Nanobody mutations against YybR

The target is the putative HTH-type transcriptional regulator YybR from Anaerolineaceae, possibly a single domain of it: MTEIVKEERCPVEAVAEIIARKWVSLILRDLANGPQRFGQLEHSIKASPRILSMRLQELESDGLITRQVFAEVPPRTEYTLTDRGQLLIPLIDAMRQVGKDFI

The starting nanobody, numbered sequentially along its chain: QVQLQESGGGLVQAGGSLRLSCAGSGRTSDISSMAWFRQAPGKEREFVSSILLKYGLAVYRDSVKGRFTIARDNAANAVYLQMNSLKPEDTAVYYCAARDDTKAPYYWGQGTQVTVSS

A model of the two together, with the target as the first chain:
Amino acid sequence: MTEIVKEERCPVEAVAEIIARKWVSLILRDLANGPQRFGQLEHSIKASPRILSMRLQELESDGLITRQVFAEVPPRTEYTLTDRGQLLIPLIDAMRQVGKDFI
Amino acid sequence: QVQLQESGGGLVQAGGSLRLSCAGSGRTSDISSMAWFRQAPGKEREFVSSILLKYGLAVYRDSVKGRFTIARDNAANAVYLQMNSLKPEDTAVYYCAARDDTKAPYYWGQGTQVTVSS
């Protein structure tokens, strides 16, 4: 009975677990341009609506984005980066820059 | 309970520069980020740039990257937007916005007009 107990989570691992989920980096990329409606994200990202909705719920639960419903007819929902979510944008920008060499 | 006052707008020729300022007053201790939005006539208000006050970390919409720079002055409770290489498309009313942590809606300033003539 030997168990290796880590005292602290690795910071790289913490970020990797967030961005490793499919579509998350693209969602963050789009939200770096400001608040987005579901339809704007759907048009930009080739995820099914169900998967996109699930990822957005996960990001909201993780405190990385907020969802705001505006009372109008029909109701308008916007997604916005939180301060915590904004901390990830330099990483997304770096991915975009180096990614030019992989396309 | 947070008041924001923009200044620095005006008329400028394409290719020119302007520096917008936004001073915050009131209960600013909870404000964690500040941002600039803009609204052209007949269009929705759109995000331009934001800055996390604690880290100085800035985000820009793609169309202004490399031309605009947001900066903070925490001692003055102020943020600035340096706008270079202005284009007629940048013509809009520019609004300063501030928020506390993740859940509060923005506090909004009154806006300052920026007009870029060709």

All structures and outcomes here are computer predictions, untested by experiment.

Is any binding penalty predicted from p.Ser32Asn + p.Pro105Thr, with the starting nanobody as the template?

Result: Yes, a large one. Ser32 in CDR1 hydrogen-bonds to the target's Asp83, while Pro105 in CDR3 makes no lasting contact. The candidate cannot be placed reliably on the target. The longer asparagine may fit poorly where serine bonds, though losing proline could also loosen CDR3.

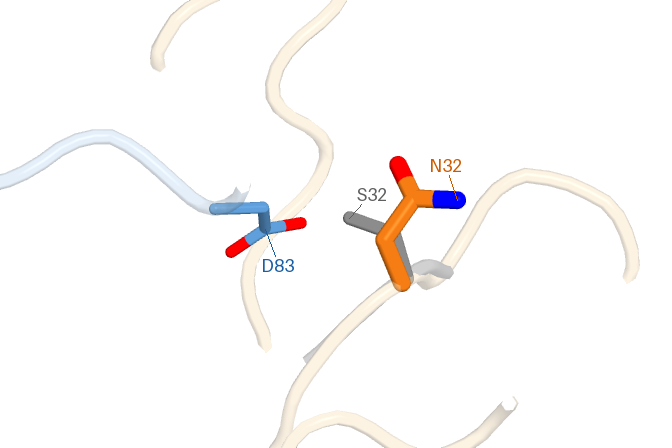
The p.Ser32Asn site and target Asp83, with the old side chain gray, the new one orange and the target blue. Throughout, dashed lines are the polar contacts of just the one model drawn; the discussion ignores those that don't recur across predictions.

Is the p.Tyr55Leu + p.Thr102Trp candidate predicted to bind worse than the template?

Result: Yes, much worse. Tyr55 in CDR2 rests against the target's Leu87, and Thr102 in CDR3 against its Thr82. The candidate's position is uncertain. Leucine stays hydrophobic, whereas tryptophan adds considerable bulk, so crowding at 102 is a plausible cause.

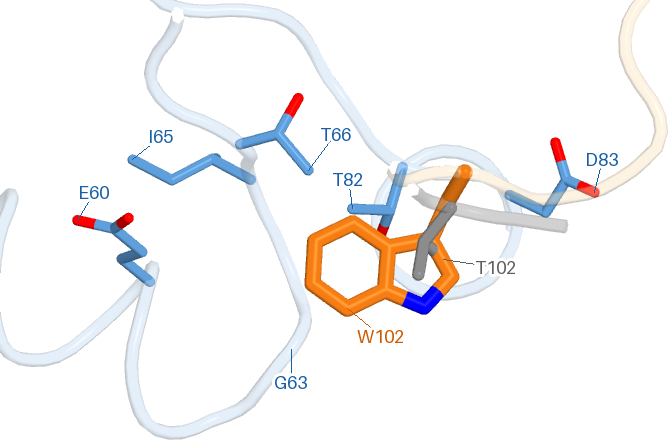
The p.Thr102Trp mutation overlaid on the template's pose, near target Thr66, Thr82 and Asp83.

How does p.Ser50Leu + p.Leu57Gly affect modelled binding compared with the template?

Result: It probably underperforms by a wide margin. In CDR2, Ser50 and the backbone of Leu57 hydrogen-bond to the target's Gln86, and Leu57 also covers Gln86, Leu87 and Pro90. No dependable binding mode emerges. Leucine lacks serine's hydroxyl and glycine has no side chain to bury, so both could hurt.

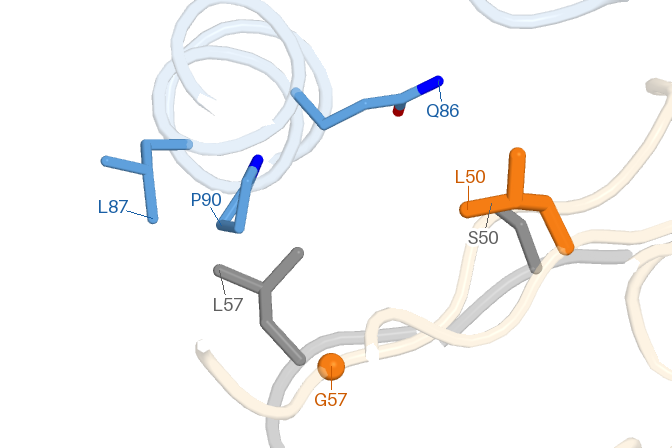
The p.Leu57Gly and p.Ser50Leu sites with target Gln86, Leu87 and Pro90.

Consider p.Ser50Gln + p.Tyr55Val. Does it raise, lower or preserve predicted binding?

Result: Lowers it, and the model is unsure where the candidate sits. Glutamine can hydrogen-bond, but may be too long to meet the target's Gln86 as Ser50 does. Valine may also fall short of the target's Leu87, which Tyr55 reaches.

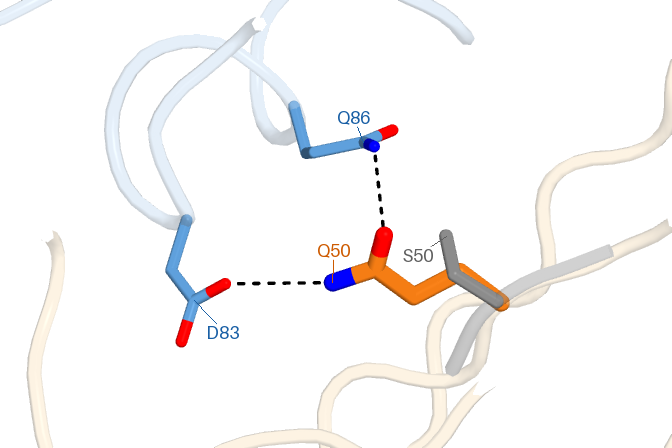
The p.Ser50Gln site with target Asp83 and Gln86.

Does p.Ser50Gly + p.Leu52Met carry a predicted binding penalty?

Result: Yes, a heavy one. Leu52 in CDR2 nestles among the target's Asp83, Gln86 and Leu87, next to the bond from Ser50 to Gln86. The modelled complex becomes unreliable. Glycine removes the bonding hydroxyl, and flexible methionine may fill the space less neatly than branched leucine.

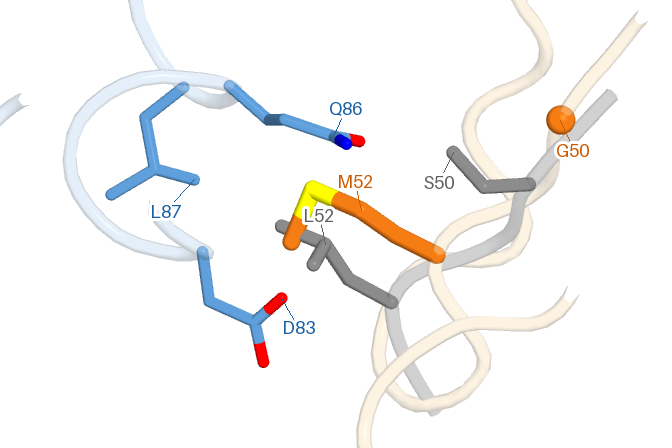
The p.Leu52Met and p.Ser50Gly sites with target Asp83, Gln86 and Leu87.

Is p.Tyr55Ile + p.Leu57Phe expected to bind worse than the template?

Result: Yes, far worse. Both original residues lean on the target's Leu87, and the candidate finds no convincing placement. Since both replacements are hydrophobic, shape is the likelier problem: phenylalanine may be too broad beside the target's Gln86 and Pro90, or isoleucine a poor substitute for tyrosine.

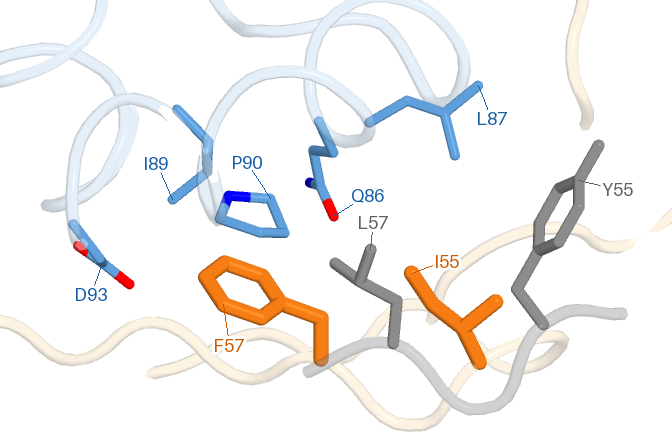
The p.Leu57Phe and p.Tyr55Ile sites with target Gln86, Leu87, Pro90 and Asp93.

How does p.Ile51Val + p.Pro105Ser compare with the template in predicted binding?

Result: It probably matches it, and the template is kept. CDR2 position 51 only grazes the target's Gln86 with either residue, and 105 stays out of steady contact. The binder's Asp101 gains a hydrogen bond to the target's Asp83 backbone, without evident benefit. Tolerance of serine at 105 hints that p.Ser32Asn caused the first candidate's trouble.

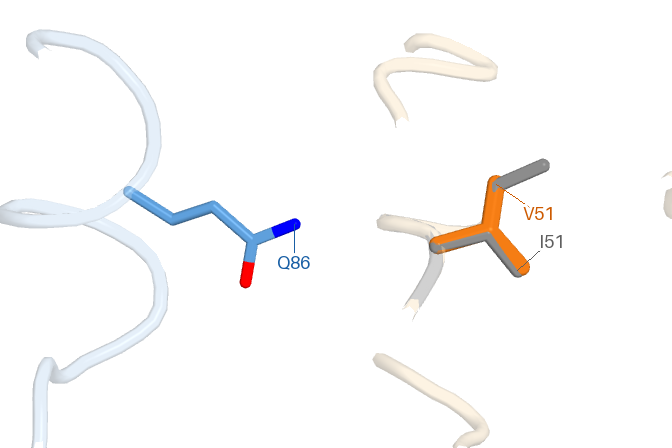
The p.Ile51Val site with target Gln86.

Consider p.Ser32Gly + p.Ser50Tyr. Does predicted binding rise, fall or hold?

Result: It falls sharply, leaving no trustworthy docking position. Both serines that hydrogen-bond to the target's Asp83 and Gln86 are replaced. Glycine offers no hydroxyl, and tyrosine carries its own much farther out. With smaller and larger replacements at 50 all appearing in weaker candidates, serine's size and polarity may both matter.

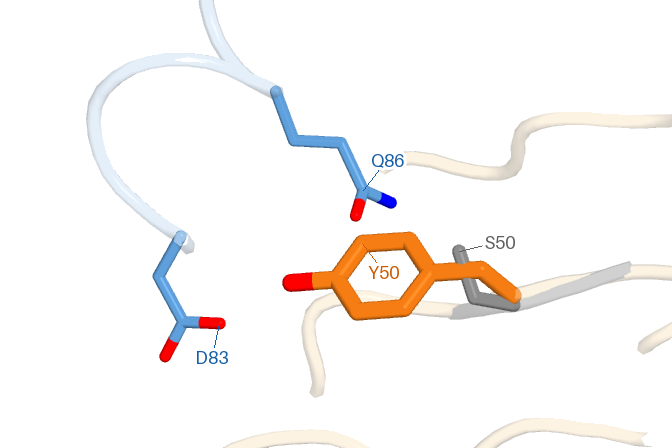
The p.Ser50Tyr mutation overlaid on the template's pose, with target Asp83 and Gln86.

Is any binding penalty predicted from p.Leu57Val + p.Thr102Asn?

Result: None; it is a large bonus, and this candidate becomes the template. Val57 keeps leucine's backbone bond to the target's Gln86 and its contacts with Gln86, Leu87 and Pro90. Asn102 still touches the target's Thr82, but also meets Asp83 and hydrogen-bonds to its backbone. That bond is an attractive explanation, although compact valine could contribute too.

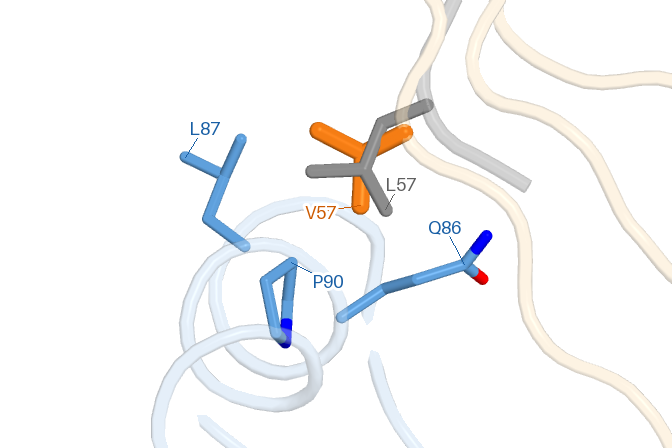
The p.Leu57Val site with target Gln86, Leu87 and Pro90.

Is the p.Ala58Pro + p.Asn102Asp candidate predicted to bind worse than the template?

Result: Yes, worse. CDR2 position 58 merely brushes the target's Gln86 before and after. Asp102 stays against the target's Thr82 but loses asparagine's contact and backbone bond with Asp83, while framework Arg61 gains contact with the target's Asn33. Proline might distort the strand beside Val57, or the new negative charge might be unwelcome in this setting.

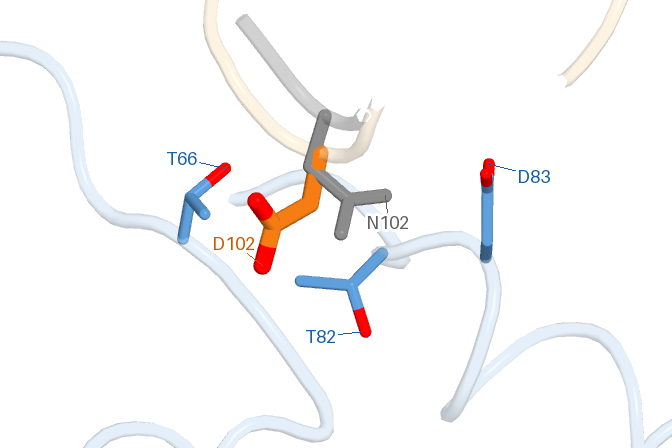
The p.Asn102Asp site with target Thr66, Thr82 and Asp83.

What does p.Ser33Val + p.Val59Ile do to modelled binding relative to the template?

Result: It probably underperforms badly. CDR1 position 33 only skims the target's Asp83 with either residue. In CDR2, Ile59 keeps valine's contacts with the target's Gln86 and Ile89 and adds Ala32. However, Arg99 in CDR3 loses its hydrogen bond to the target's Leu81 backbone. The extra bulk may shift the binder, though these changes hardly explain so large a drop.

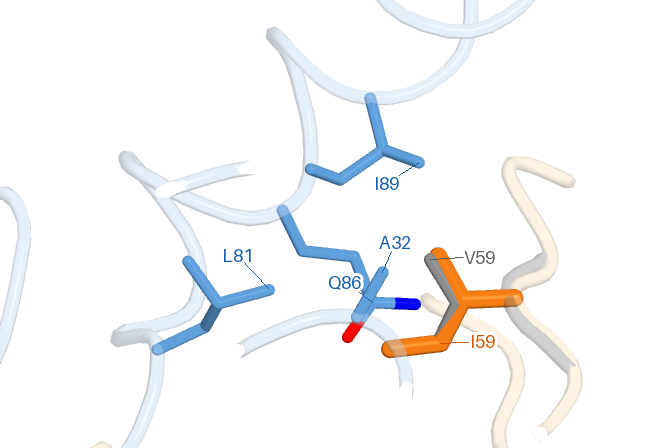
The p.Val59Ile site with target Ala32, Leu81, Gln86 and Ile89.

Consider p.Ser32Asn + p.Ala58Thr. Does it raise, lower or preserve expected binding?

Result: Lowers it greatly, and the binder's placement becomes doubtful. Ala58 has little contact with the target, whereas Ser32 bonds to its Asp83. Asn32 has now fared poorly with different partner mutations, which suggests that this spot prefers serine's short hydroxyl.

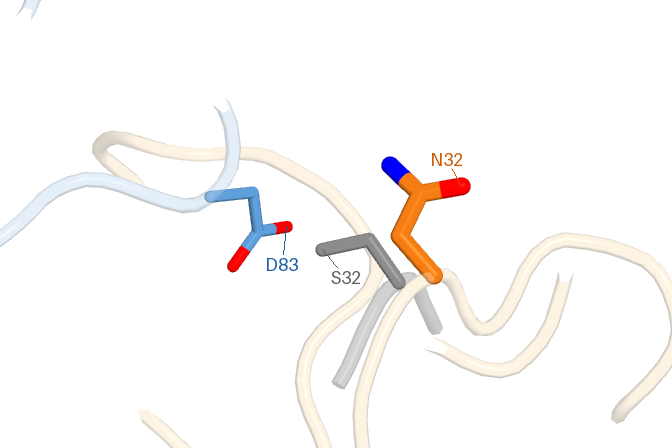
The p.Ser32Asn site with target Asp83.

Does p.Ile51Met + p.Asn102Lys bring a predicted binding penalty?

Result: Yes, a penalty. Met51 remains marginal to the target's Gln86. Lys102 makes no lasting contact, giving up asparagine's hold on the target's Thr82 and Asp83, and the binder's Val57 loses packing against Gln86. A positive charge near Asp83 sounds helpful, but lysine seems too long and mobile to replace a close backbone bond.

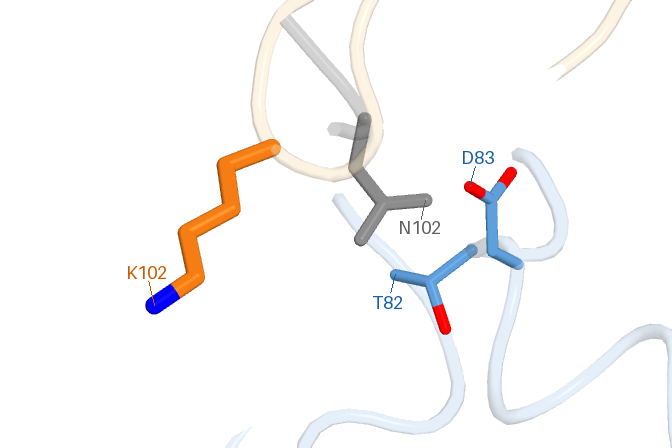
The p.Asn102Lys site with target Thr82 and Asp83.

Is p.Asp101Pro + p.Asn102Val modelled to bind worse than the template?

Result: Yes, worse. Replacing Asp101 in CDR3 removes a negative charge close to the target's Asp83, but neither new residue touches the target consistently. Valine's side chain cannot hydrogen-bond, and proline may reshape the loop. Losing the Asn102 contacts apparently outweighs any relief from repulsion.

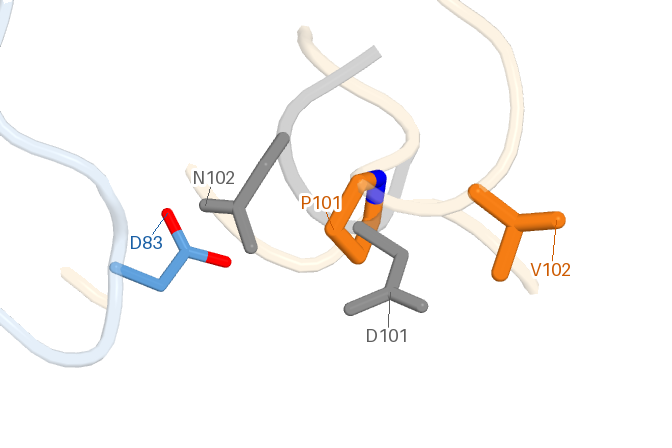
The p.Asn102Val and p.Asp101Pro sites near target Asp83, with the old binder overlaid on the new pose.

How does p.Tyr55Lys + p.Asn102Asp affect predicted binding compared with the template?

Result: It probably outperforms it, and becomes the new template. Lys55 lies against the target's Leu87 as tyrosine did, presumably through its hydrocarbon stem. Asp102 keeps the contacts with the target's Thr82 and Asp83, including the backbone bond, despite sharing Asp83's charge. The same aspartate lost that bond alongside Pro58, so its value appears to depend on context, and neither mutation can take sole credit.

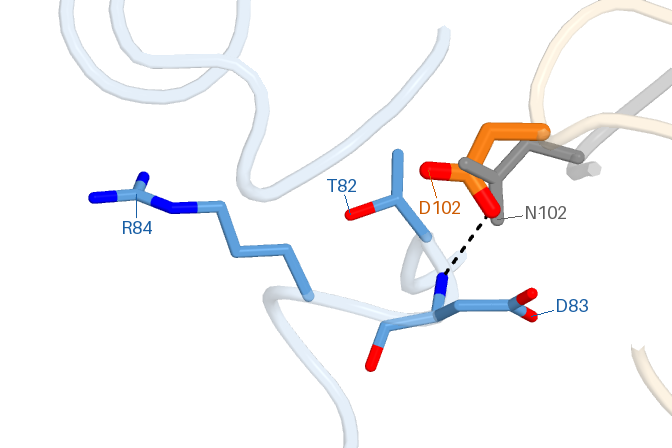
The p.Asn102Asp site with target Thr82, Asp83 and Arg84.

Consider p.Lys55Tyr + p.Val57Arg. Does modelled binding rise, fall or hold?

Result: It falls steeply. The restored Tyr55 still meets the target's Leu87. Arg57 touches only the target's Pro90, losing valine's packing and backbone bond with Gln86, and the binder's Asp102 loses its bond to the Asp83 backbone. Tyrosine served in earlier templates, so long, charged arginine is the stronger suspect.

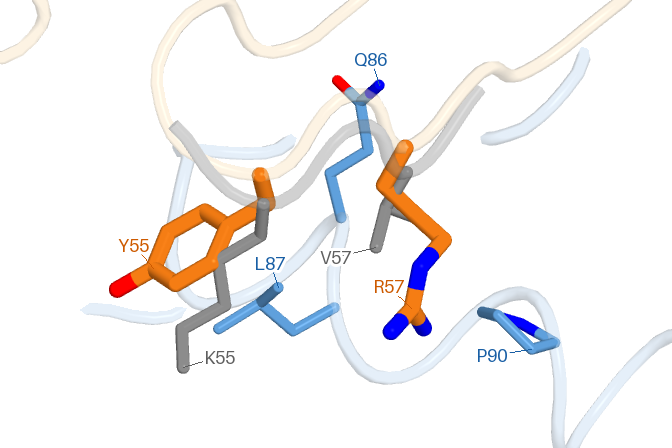
The p.Val57Arg and p.Lys55Tyr sites with target Gln86, Leu87 and Pro90.

Is any binding penalty expected from p.Leu52His + p.Asp102Tyr?

Result: Yes, a severe one, with no credible arrangement of the complex. Histidine puts a polar ring where Leu52 fits among the target's Asp83, Gln86 and Leu87. Tyrosine puts a large ring where Asp102 bonds to the Asp83 backbone. Either could disrupt the fit.

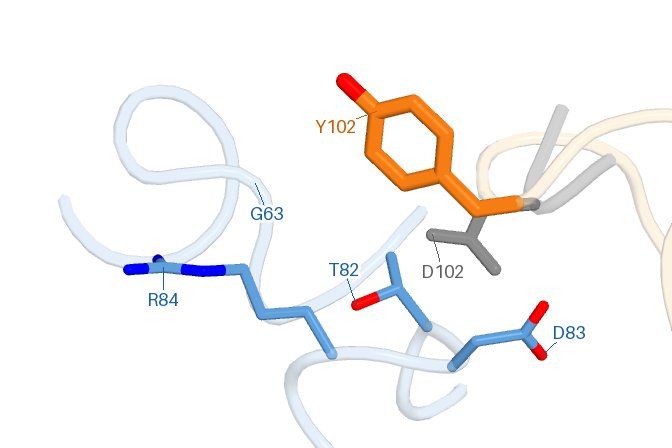
The p.Asp102Tyr site with target Gly63, Thr82, Asp83 and Arg84.

Is the p.Leu52Tyr + p.Asp102Trp candidate predicted to bind worse than the template?

Result: Yes, much worse, and its position is again unresolved. Bulky aromatics replace Leu52 and Asp102, which both touch the target's Asp83. Tryptophan at 102 also accompanied an earlier steep drop, consistent with limited room there, although Tyr52 may be equally awkward.

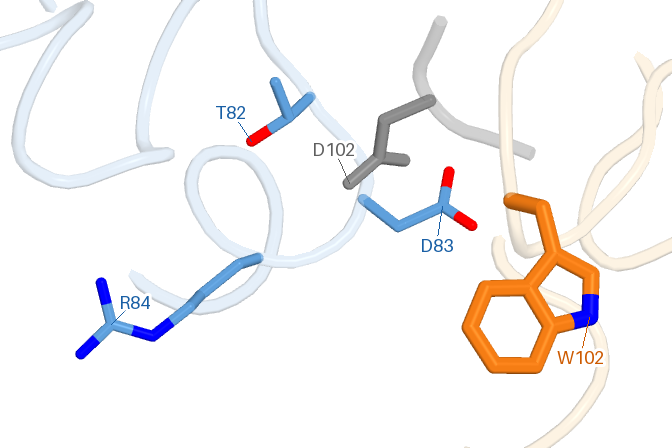
The p.Asp102Trp mutation overlaid on the template's pose, with target Thr82, Asp83 and Arg84.

How does p.Arg99Tyr + p.Asp102Glu compare with the template in modelled binding?

Result: It probably underperforms by far. Arg99 forms a salt bridge with the target's Asp83 and hydrogen-bonds to its Leu81 backbone. The candidate cannot be positioned with any certainty. Tyrosine removes the positive charge, while glutamate keeps a negative one near Asp83 and may overshoot the backbone that aspartate reaches.

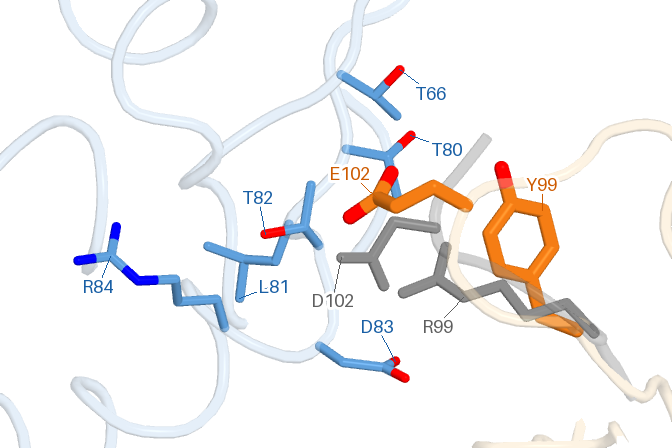
The p.Asp102Glu and p.Arg99Tyr mutations overlaid on the template's pose, with target Leu81, Thr82, Asp83 and Arg84.

The best design overall carries p.Tyr55Lys + p.Leu57Val + p.Thr102Asp. It is predicted to bind far better than the start, with a confidently modelled interface: QVQLQESGGGLVQAGGSLRLSCAGSGRTSDISSMAWFRQAPGKEREFVSSILLKKGVAVYRDSVKGRFTIARDNAANAVYLQMNSLKPEDTAVYYCAARDDDKAPYYWGQGTQVTVSS

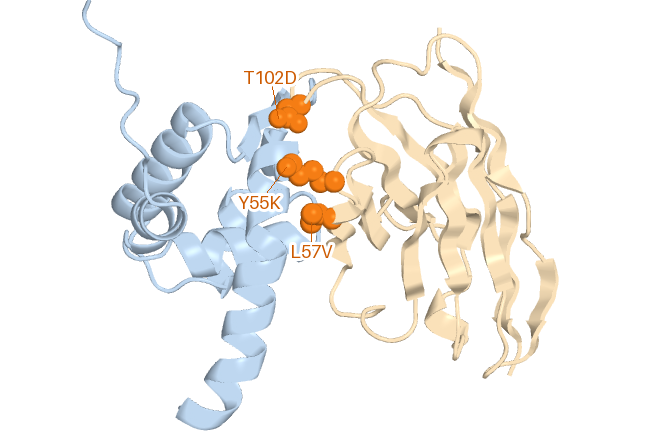
The final complex, with the target pale blue, the binder pale orange and side chains that differ from the start as orange spheres.

What does this target want from a binder?

The predictions favor a close fit along the target's Leu81 to Pro90. Around its Asp83, they favor serines at binder positions 32 and 33, both hydrogen-bonded in the final design, and Arg99 for the salt bridge. Position 102 does best with a short polar residue, asparagine or aspartate, that reaches the Asp83 backbone.

Around the target's Gln86 and Leu87, they favor Ser50 for hydrogen bonding, compact aliphatic side chains at Leu52, Val57 and Val59, and a preserved backbone bond from 57. Lysine or tyrosine at 55 can cover Leu87. The framework adds contacts that no mutation tests: Glu44 and Lys65 form salt bridges with the target's Arg37 and Asp93, while Phe47 and Asp62 hold its Asn33.

The predictions disfavor replacing Ser32, Ser50 or Arg99, rings at 52, glycine or bulk at 57, and long, aromatic or nonpolar side chains at 102. Because every candidate pairs mutations, these preferences for single positions remain inferences.